# Editing a minibinder against a LAGLIDADG homing endonuclease protein

The target was a homing endonuclease LAGLIDADG domain-containing protein, and the binder a 63-residue minibinder. All structures and outcomes here were computed rather than measured, so they remain plausible but unverified predictions.

Target sequence: MLSEDYIIGLVDGEGSFYVRLNEDIRRRNKVELKFSVKLRHQDKEILEELQKSFGCGKIYLQKDRRPNHTDCYRFEVNNKKDIAEKVIPFFEKNPPKIQSRKKDFDLFKQIADLSQMTELNMEKINLLKQEMHWGLAVYGKTVRTVGNQ

Starting binder: NKKEKEEIINFILDILQDRINFLERELHDYKEDGDDDPEEIQMIIEEIKMLKKAEKKLDKELQ

This is the structural model for those sequences.
Amino acid sequence: MLSEDYIIGLVDGEGSFYVRLNEDIRRRNKVELKFSVKLRHQDKEILEELQKSFGCGKIYLQKDRRPNHTDCYRFEVNNKKDIAEKVIPFFEKNPPKIQSRKKDFDLFKQIADLSQMTELNMEKINLLKQEMHWGLAVYGKTVRTVGNQ
Amino acid sequence: NKKEKEEIINFILDILQDRINFLERELHDYKEDGDDDPEEIQMIIEEIKMLKKAEKKLDKELQ
Repeated sequence: MLSEDYIIGLVDGEGSFYVRLNEDIRRRNKVELKFSVKLRHQDKEILEELQKSFGCGKIYLQKDRRPNHTDCYRFEVNNKKDIAEKVIPFFEKNPPKIQSRKKDFDLFKQIADLSQMTELNMEKINLLKQEMHWGLAVYGKTVRTVGNQ
Repeated sequence: NKKEKEEIINFILDILQDRINFLERELHDYKEDGDDDPEEIQMIIEEIKMLKKAEKKLDKELQ
């Protein structure tokens, strides 16, 4: 139902590639990965179609407790197997078109690949993560300055 | 002011719910994969409990 071009456009505008490093040495999942799309409550059906298109993920209600604000829904994929087998292959074939989003995907993929290795290079993963979402916003895009490691 | 306070609290509630969702998914996947580490499972359960407790307290602030 959703075309590949539609999904690319939706993710350019509303998609998020997210990485969290887990500092607790007792936890096995050191690198938490998430792909998500958040839309307003009335657009839940679009997220259901996205879920069908990827063949994975969960849809969560995100309540807005402020007066006169609409609730949202969030489609999320945070299982490493699904990210590696479903999400990443789609965007490798269908890269995001907005430069900052494409850069975030490229970094997300590199981190995901490194996180699958038996020995985790957490230093390299952290350096790659620091390049995501760091920089000066220009025309609604984020710009990372040279030398800001 | 009251509007700024509501925006900040709602932002924090979003973060808490997002973290709870992730951890609950992780527990589900851990059990589905047959991995059984009682100490790690207990740590995740306690973190979820604390996050839900914080969520309840912040919900009361929004009255």

The binder's first helix lay across the target's strands, with Asp18, Arg19, Asn21, Phe22 and Arg25 in the middle of the interface. At one end, binder Glu26, Asp35 and Glu40 (on the second helix) met a target loop carrying Arg27 and Arg28. At the other, both helices touched a target loop carrying Arg65 and Arg66.

Each variant was made from the best design so far, and only improvements were carried forward.

## 1. Asp18Glu/Arg19Val

Asp18 had formed a salt bridge with target Lys34, and Arg19 with target Glu32. Applied to the starting design, these edits were predicted to strongly disfavor binding. No reliable bound arrangement emerged. Valine cannot pair with Glu32 and suits helices poorly, but either edit could have been responsible.

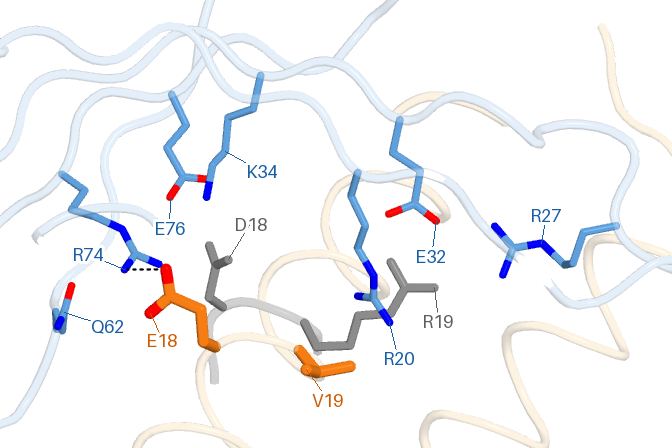
Asp18Glu/Arg19Val near target Glu32, Lys34 and Glu76, with old side chains gray, new ones orange and target residues blue. In every panel, a dashed line is a polar contact in that particular model; a bond that most other predictions lack is treated as absent in the text.

## 2. Arg25Gln/Ile44Val/Asp59Glu

Arg25 had rested against target Lys58 and Asn78, Ile44 had touched target Arg27, and Asp59 had paired with target Arg65. Predicted affinity was neither raised nor lowered. Gln25 shed a positive charge near Lys58 and hydrogen-bonded to target Tyr60, while Val44 and Glu59 kept the old partners. The contacts did not explain the lack of gain.

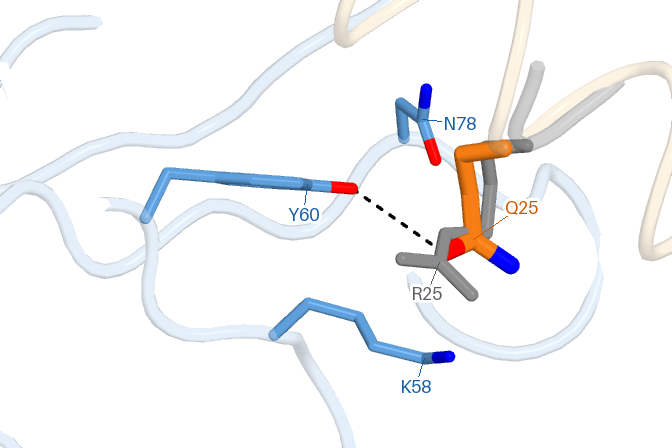
Arg25Gln beside target Lys58, Tyr60 and Asn78.

## 3. Glu26Lys/Glu47Phe

Glu26 had paired with target Arg27 and hydrogen-bonded to target Asn29, while Glu47 only grazed Arg27. The edits were predicted to be highly detrimental to binding. The binder's placement became uncertain, plausibly because removing acids and adding a lysine near Arg27 replaced attraction with repulsion.

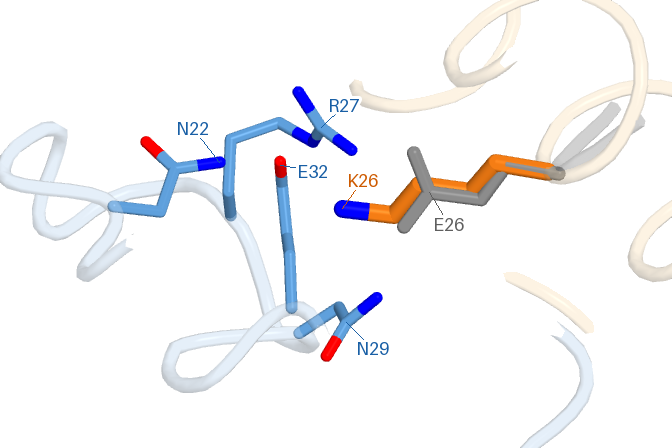
Glu26Lys laid onto the earlier design's pose, with target Arg27, Asn29 and Glu32.

## 4. Arg19Trp/Glu26Tyr

Arg19 had bridged to target Glu32, and Glu26 to target Arg27. With aromatics at both positions, modelled binding got much worse. No convincing complex formed. Neither ring can supply a salt bridge, and their bulk may also have been hard to accommodate.

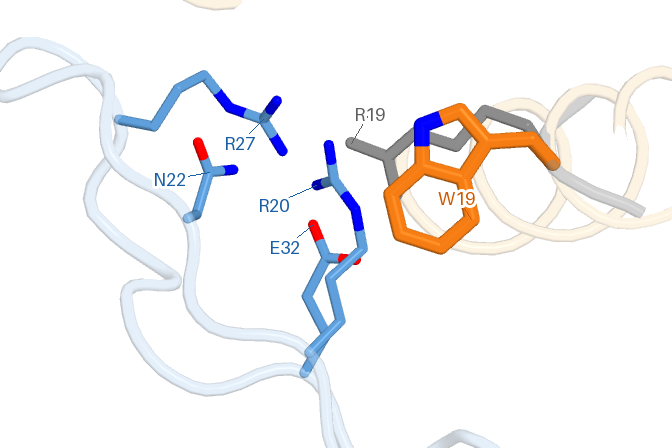
Arg19Trp laid onto the earlier design's pose, with target Arg20, Arg27 and Glu32.

## 5. Glu40His/Leu62Thr

Glu40 had formed salt bridges with target Arg27 and Arg28, and Leu62 had leaned on target Arg65. Checked in silico, the variant looked like a wash. His40 lost the bridges but still touched Arg28 and hydrogen-bonded to its backbone, and Thr62 stayed against Arg65. Reaching the loop may have mattered more than charge at position 40.

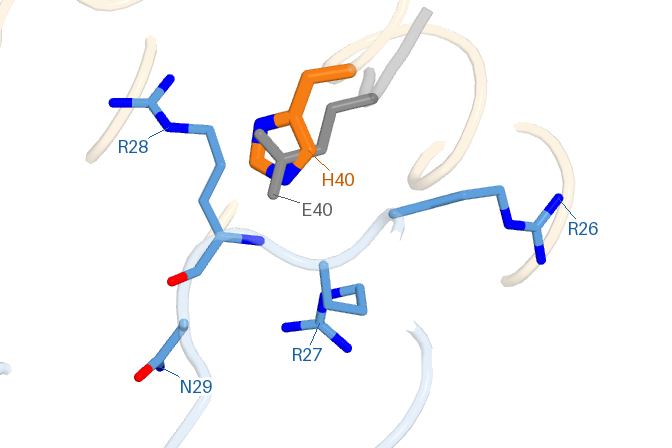
Glu40His beside target Arg26, Arg27, Arg28 and Asn29.

## 6. Glu7Gln/Asn10Glu/Glu40Val

Glu7 had touched target Arg66, Asn10 had hydrogen-bonded to target Asp64 and the Arg65 backbone, and Glu40 had held target Arg27 and Arg28. Together, the edits heavily disfavored binding in the prediction. The binder had no dependable position. Glu10 may have repelled Asp64, and a valine side chain at 40 could not hydrogen-bond to the loop.

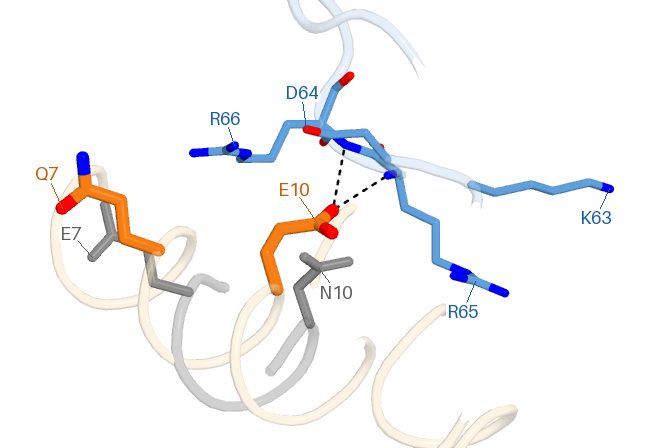
Asn10Glu and Glu7Gln near target Asp64, Arg65 and Arg66.

## 7. Phe22Met/Tyr30Val/Asp59Tyr

Phe22 had lain against target Glu32 and Asn78, Tyr30 had hydrogen-bonded to target Arg28, and Asp59 had paired with target Arg65. Computed affinity fell sharply. The complex was too uncertain to read contacts from. Disturbing the middle and both ends of the interface at once may have been too much.

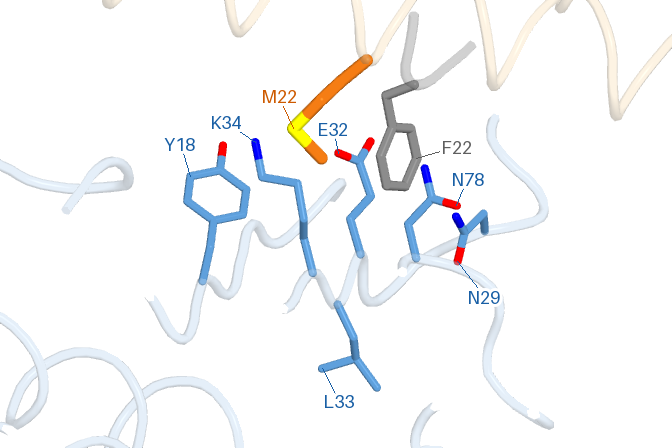
Phe22Met among target Glu32, Lys34 and Asn78.

## 8. Glu26Tyr/Glu40Ser

Both glutamates had bridged to target Arg27, and Glu40 also to target Arg28. This pair was expected to be very harmful to binding. Tyr26 merely rested on target Asn29, and Ser40 scarcely reached the loop. Binder Glu47 picked up a salt bridge to Arg27, apparently too little to replace the lost grip.

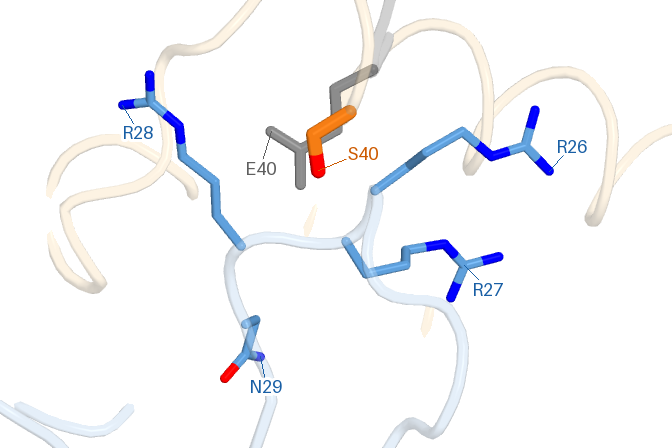
Glu40Ser beside target Arg26, Arg27 and Arg28.

## 9. Glu7Asp/Asp37Arg

Glu7 had touched target Arg66, and Asp37, in the binder's loop, had only brushed target Arg28. Predicted binding stayed about where it was. Asp7 gained a salt bridge to Arg66, while Arg37 brought its positive charge against Arg28. The effects may have cancelled, or both may have been small.

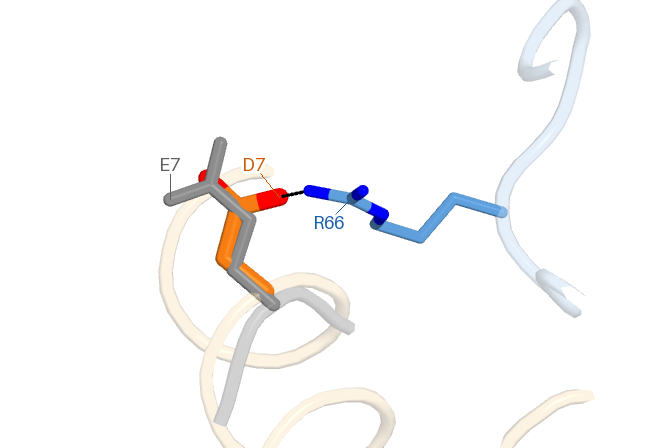
Glu7Asp beside target Arg66.

## 10. Arg19Gln/Phe22Asp/Leu62Met

Arg19 and Phe22 had both contacted target Glu32, by salt bridge and packing respectively, and Leu62 had touched target Arg65. In silico, this looked like a major downgrade. No trustworthy binding mode appeared. Placing an acid near Glu32 while removing its positive partner was a plausible cause.

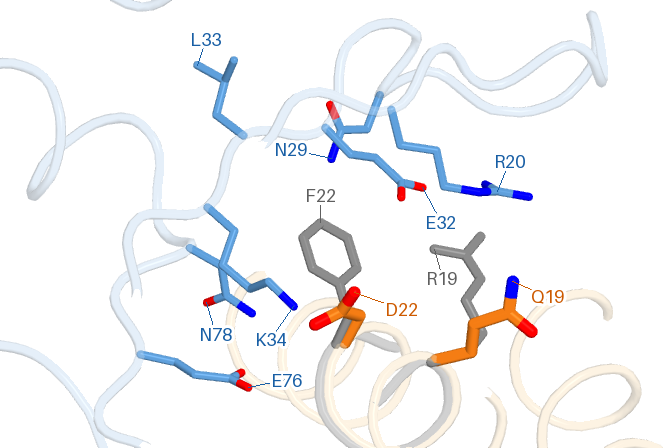
Phe22Asp and Arg19Gln laid onto the earlier design's pose, with target Arg20, Glu32, Lys34 and Asn78.

## 11. Asn21Phe/Phe22Lys

Asn21 had sat against target Tyr60, and Phe22 against target Glu32 and Asn78. Applied to the best design so far, still the starting one, the edits strongly disfavored modelled binding. The binder could not be placed with confidence. A flexible lysine may have been a poor substitute for the flat ring, or Phe21 may have crowded Tyr60.

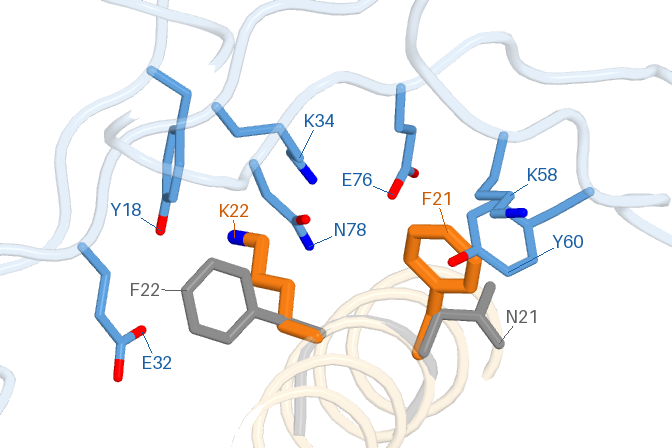
Phe22Lys and Asn21Phe laid onto the earlier design's pose, with target Glu32, Lys34, Tyr60 and Asn78.

## 12. Asp29Asn/Met43Leu/Ile44Val

Asp29, late in the first helix, had hydrogen-bonded to target Asn79. On the second helix, Met43 had lain against target Arg26 and Arg27, and Ile44 against Arg27. Predicted affinity rose, and all three edits were carried forward.

Asn29 hydrogen-bonded to target Asn78 while touching Asn79, Leu43 kept methionine's contacts, and Val44 hardly reached Arg27. Binder Phe22 added packing against target Lys34 and a hydrogen bond from its backbone to Asn78. An amide can donate as well as accept hydrogen bonds, which may have suited these asparagines, though no edit was tested alone.

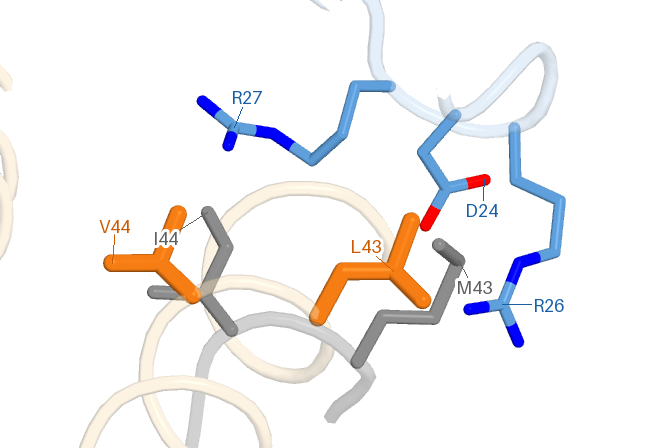
Met43Leu/Ile44Val near target Asp24, Arg26 and Arg27.

## 13. Asn10Tyr/Asp59Glu

Asn10 had hydrogen-bonded to target Asp64 and the Arg65 backbone, and Asp59 had paired with Arg65. Relative to the best design so far, the edits were predicted to be neutral for binding. Tyr10 lay against target Arg65 and Arg66, and Glu59 kept the salt bridge. The new packing may have just offset the lost hydrogen bonds.

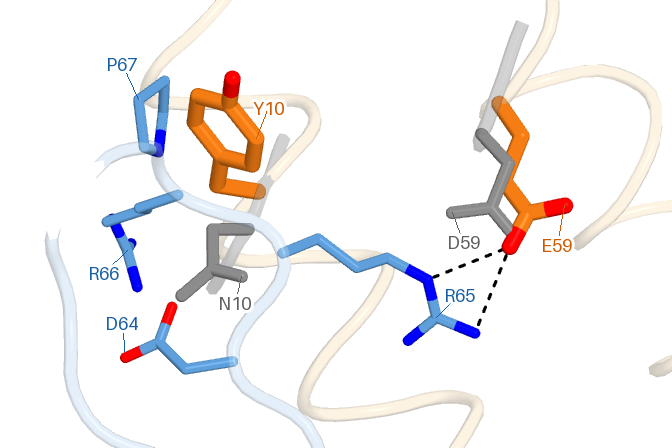
Asn10Tyr/Asp59Glu near target Asp64, Arg65 and Arg66.

## 14. Asp18Leu/Arg25Gln

By this stage Asp18 paired with target Arg74 but sat near the acidic target Glu76. Arg25 touched target Tyr60, Asn78 and the like-charged Lys58. With these edits, modelled binding got better, and both were kept.

Leu18 packed against Arg74, and Gln25 hydrogen-bonded to Glu76. Elsewhere, binder Asn10 lost its hydrogen bonds to the target. Relief of charge repulsion over the strands probably outweighed the lost salt bridge. Arg25Gln had also appeared in neutral variant 2, so any benefit from it may have depended on its surroundings.

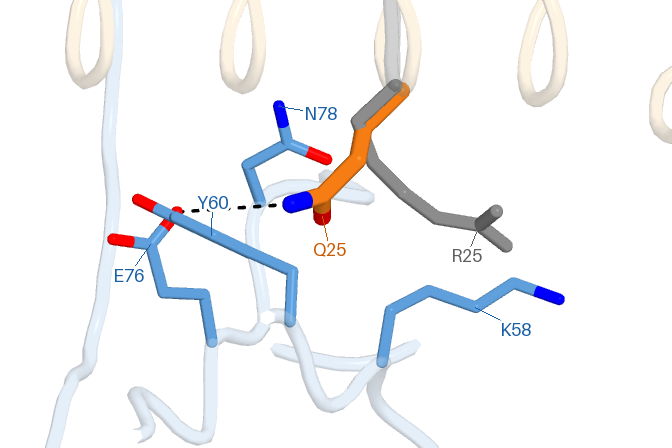
Arg25Gln among target Lys58, Tyr60, Glu76 and Asn78.

## 15. Asn10Tyr/Gln17Asn

Asn10 now touched only target Arg66, and Gln17, also on the first helix, hydrogen-bonded to the backbone of target Lys63. Checked in silico, the variant looked like an upgrade, and it became the best design so far.

Tyr10 covered target Arg65 and Arg66, while the shorter Asn17 almost left the interface. Binder Asn21 gained hydrogen bonds to target Tyr60 and Arg74, suggesting that the helix had settled differently. Unlike in variant 13, Asn10 had no hydrogen bonds to give up, so either edit could have contributed.

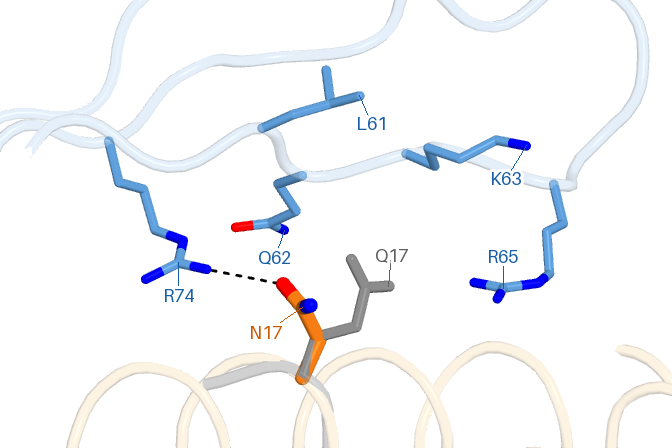
Gln17Asn near target Leu61, Gln62, Lys63 and Arg74.

## 16. Glu7Gln/Leu13Val/Leu43Ala

Glu7 now bridged to target Arg66, Leu13 rested on target Arg65, and Leu43 on target Arg26 and Arg27. Applied to the best design so far, the edits were predicted to disfavor binding.

Gln7 lost the bridge and Ala43 lost Arg27, although Val13 still reached Arg65. Binder Asn21 also lost its hydrogen bonds to target Tyr60 and Arg74. The smaller side chains may have loosened the seating of the helices.

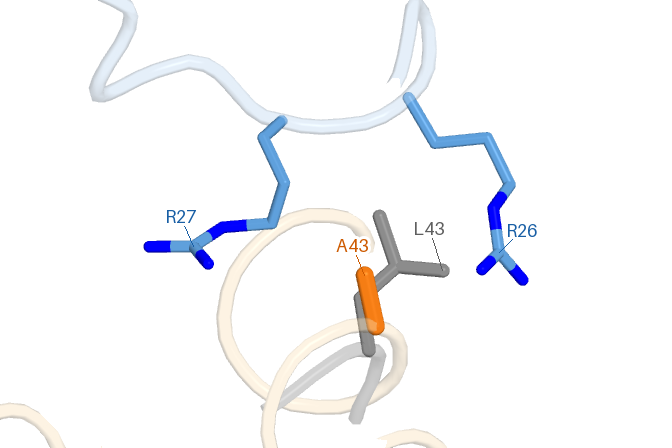
Leu43Ala beside target Arg26 and Arg27.

## 17. Glu7Gln/Arg19Lys

Glu7 had paired with target Arg66, and Arg19 with target Glu32. Computed affinity was essentially unchanged, so the edits were left behind. Gln7 made no lasting contact, while Lys19 preserved the bridge to Glu32. This suggested that positive charge sufficed at 19, and that the loss in variant 16 owed more to the shortened leucines than to Glu7Gln.

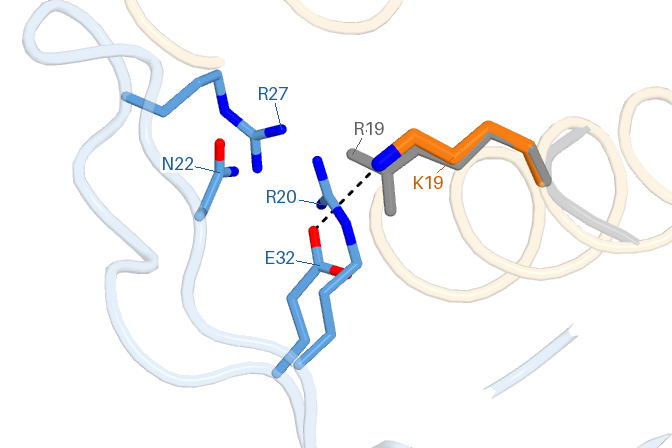
Arg19Lys near target Arg20, Arg27 and Glu32.

## The final design and what the predictions favor

Variant 15 was the overall best, and it was predicted to bind far better than the start. It carried Asn10Tyr/Gln17Asn/Asp18Leu/Arg25Gln/Asp29Asn/Met43Leu/Ile44Val.

Final binder: NKKEKEEIIYFILDILNLRINFLEQELHNYKEDGDDDPEEIQLVIEEIKMLKKAEKKLDKELQ

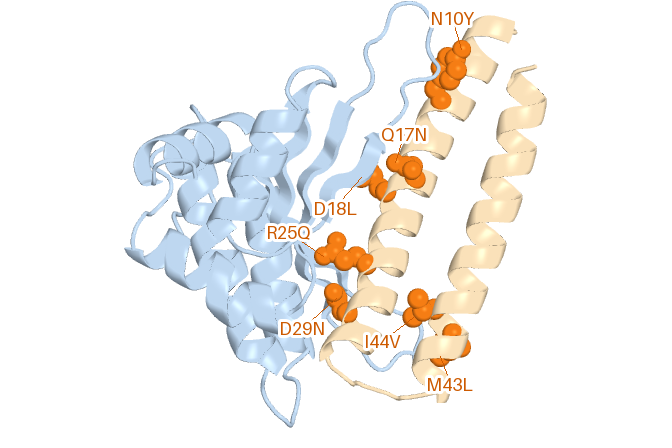
The whole final complex, with the target pale blue, the binder pale orange and side chains that differ from the start as orange spheres.

Because edits always came in groups, preferences at single positions are inferences. Over the target's strands, the predictions favor a largely uncharged binder face: Leu18 against target Arg74, the Phe22 ring against target Glu32, Lys34 and Asn78, and amides at 21, 25 and 29 to hydrogen-bond with target Tyr60, Arg74, Asn78 and Asn79. Binder position 19 is the exception, favoring arginine or lysine opposite target Glu32.

At the arginine-rich loops, they favor acids supported by packing. Binder Glu26, Asp35, Asp37 and Glu40 pair with target Arg27 or Arg28, with Leu43 alongside and histidine tolerated at 40. Binder acids at 55 and 59 pair with target Arg65, while Tyr10 and Leu13 rest against it. Binder positions 7 and 62 appear more forgiving.

The predictions argue against replacing Phe22 with a non-aromatic residue, removing the charge at 19 or 26, putting a short side chain at 40, or trimming the leucines at 13 and 43 together.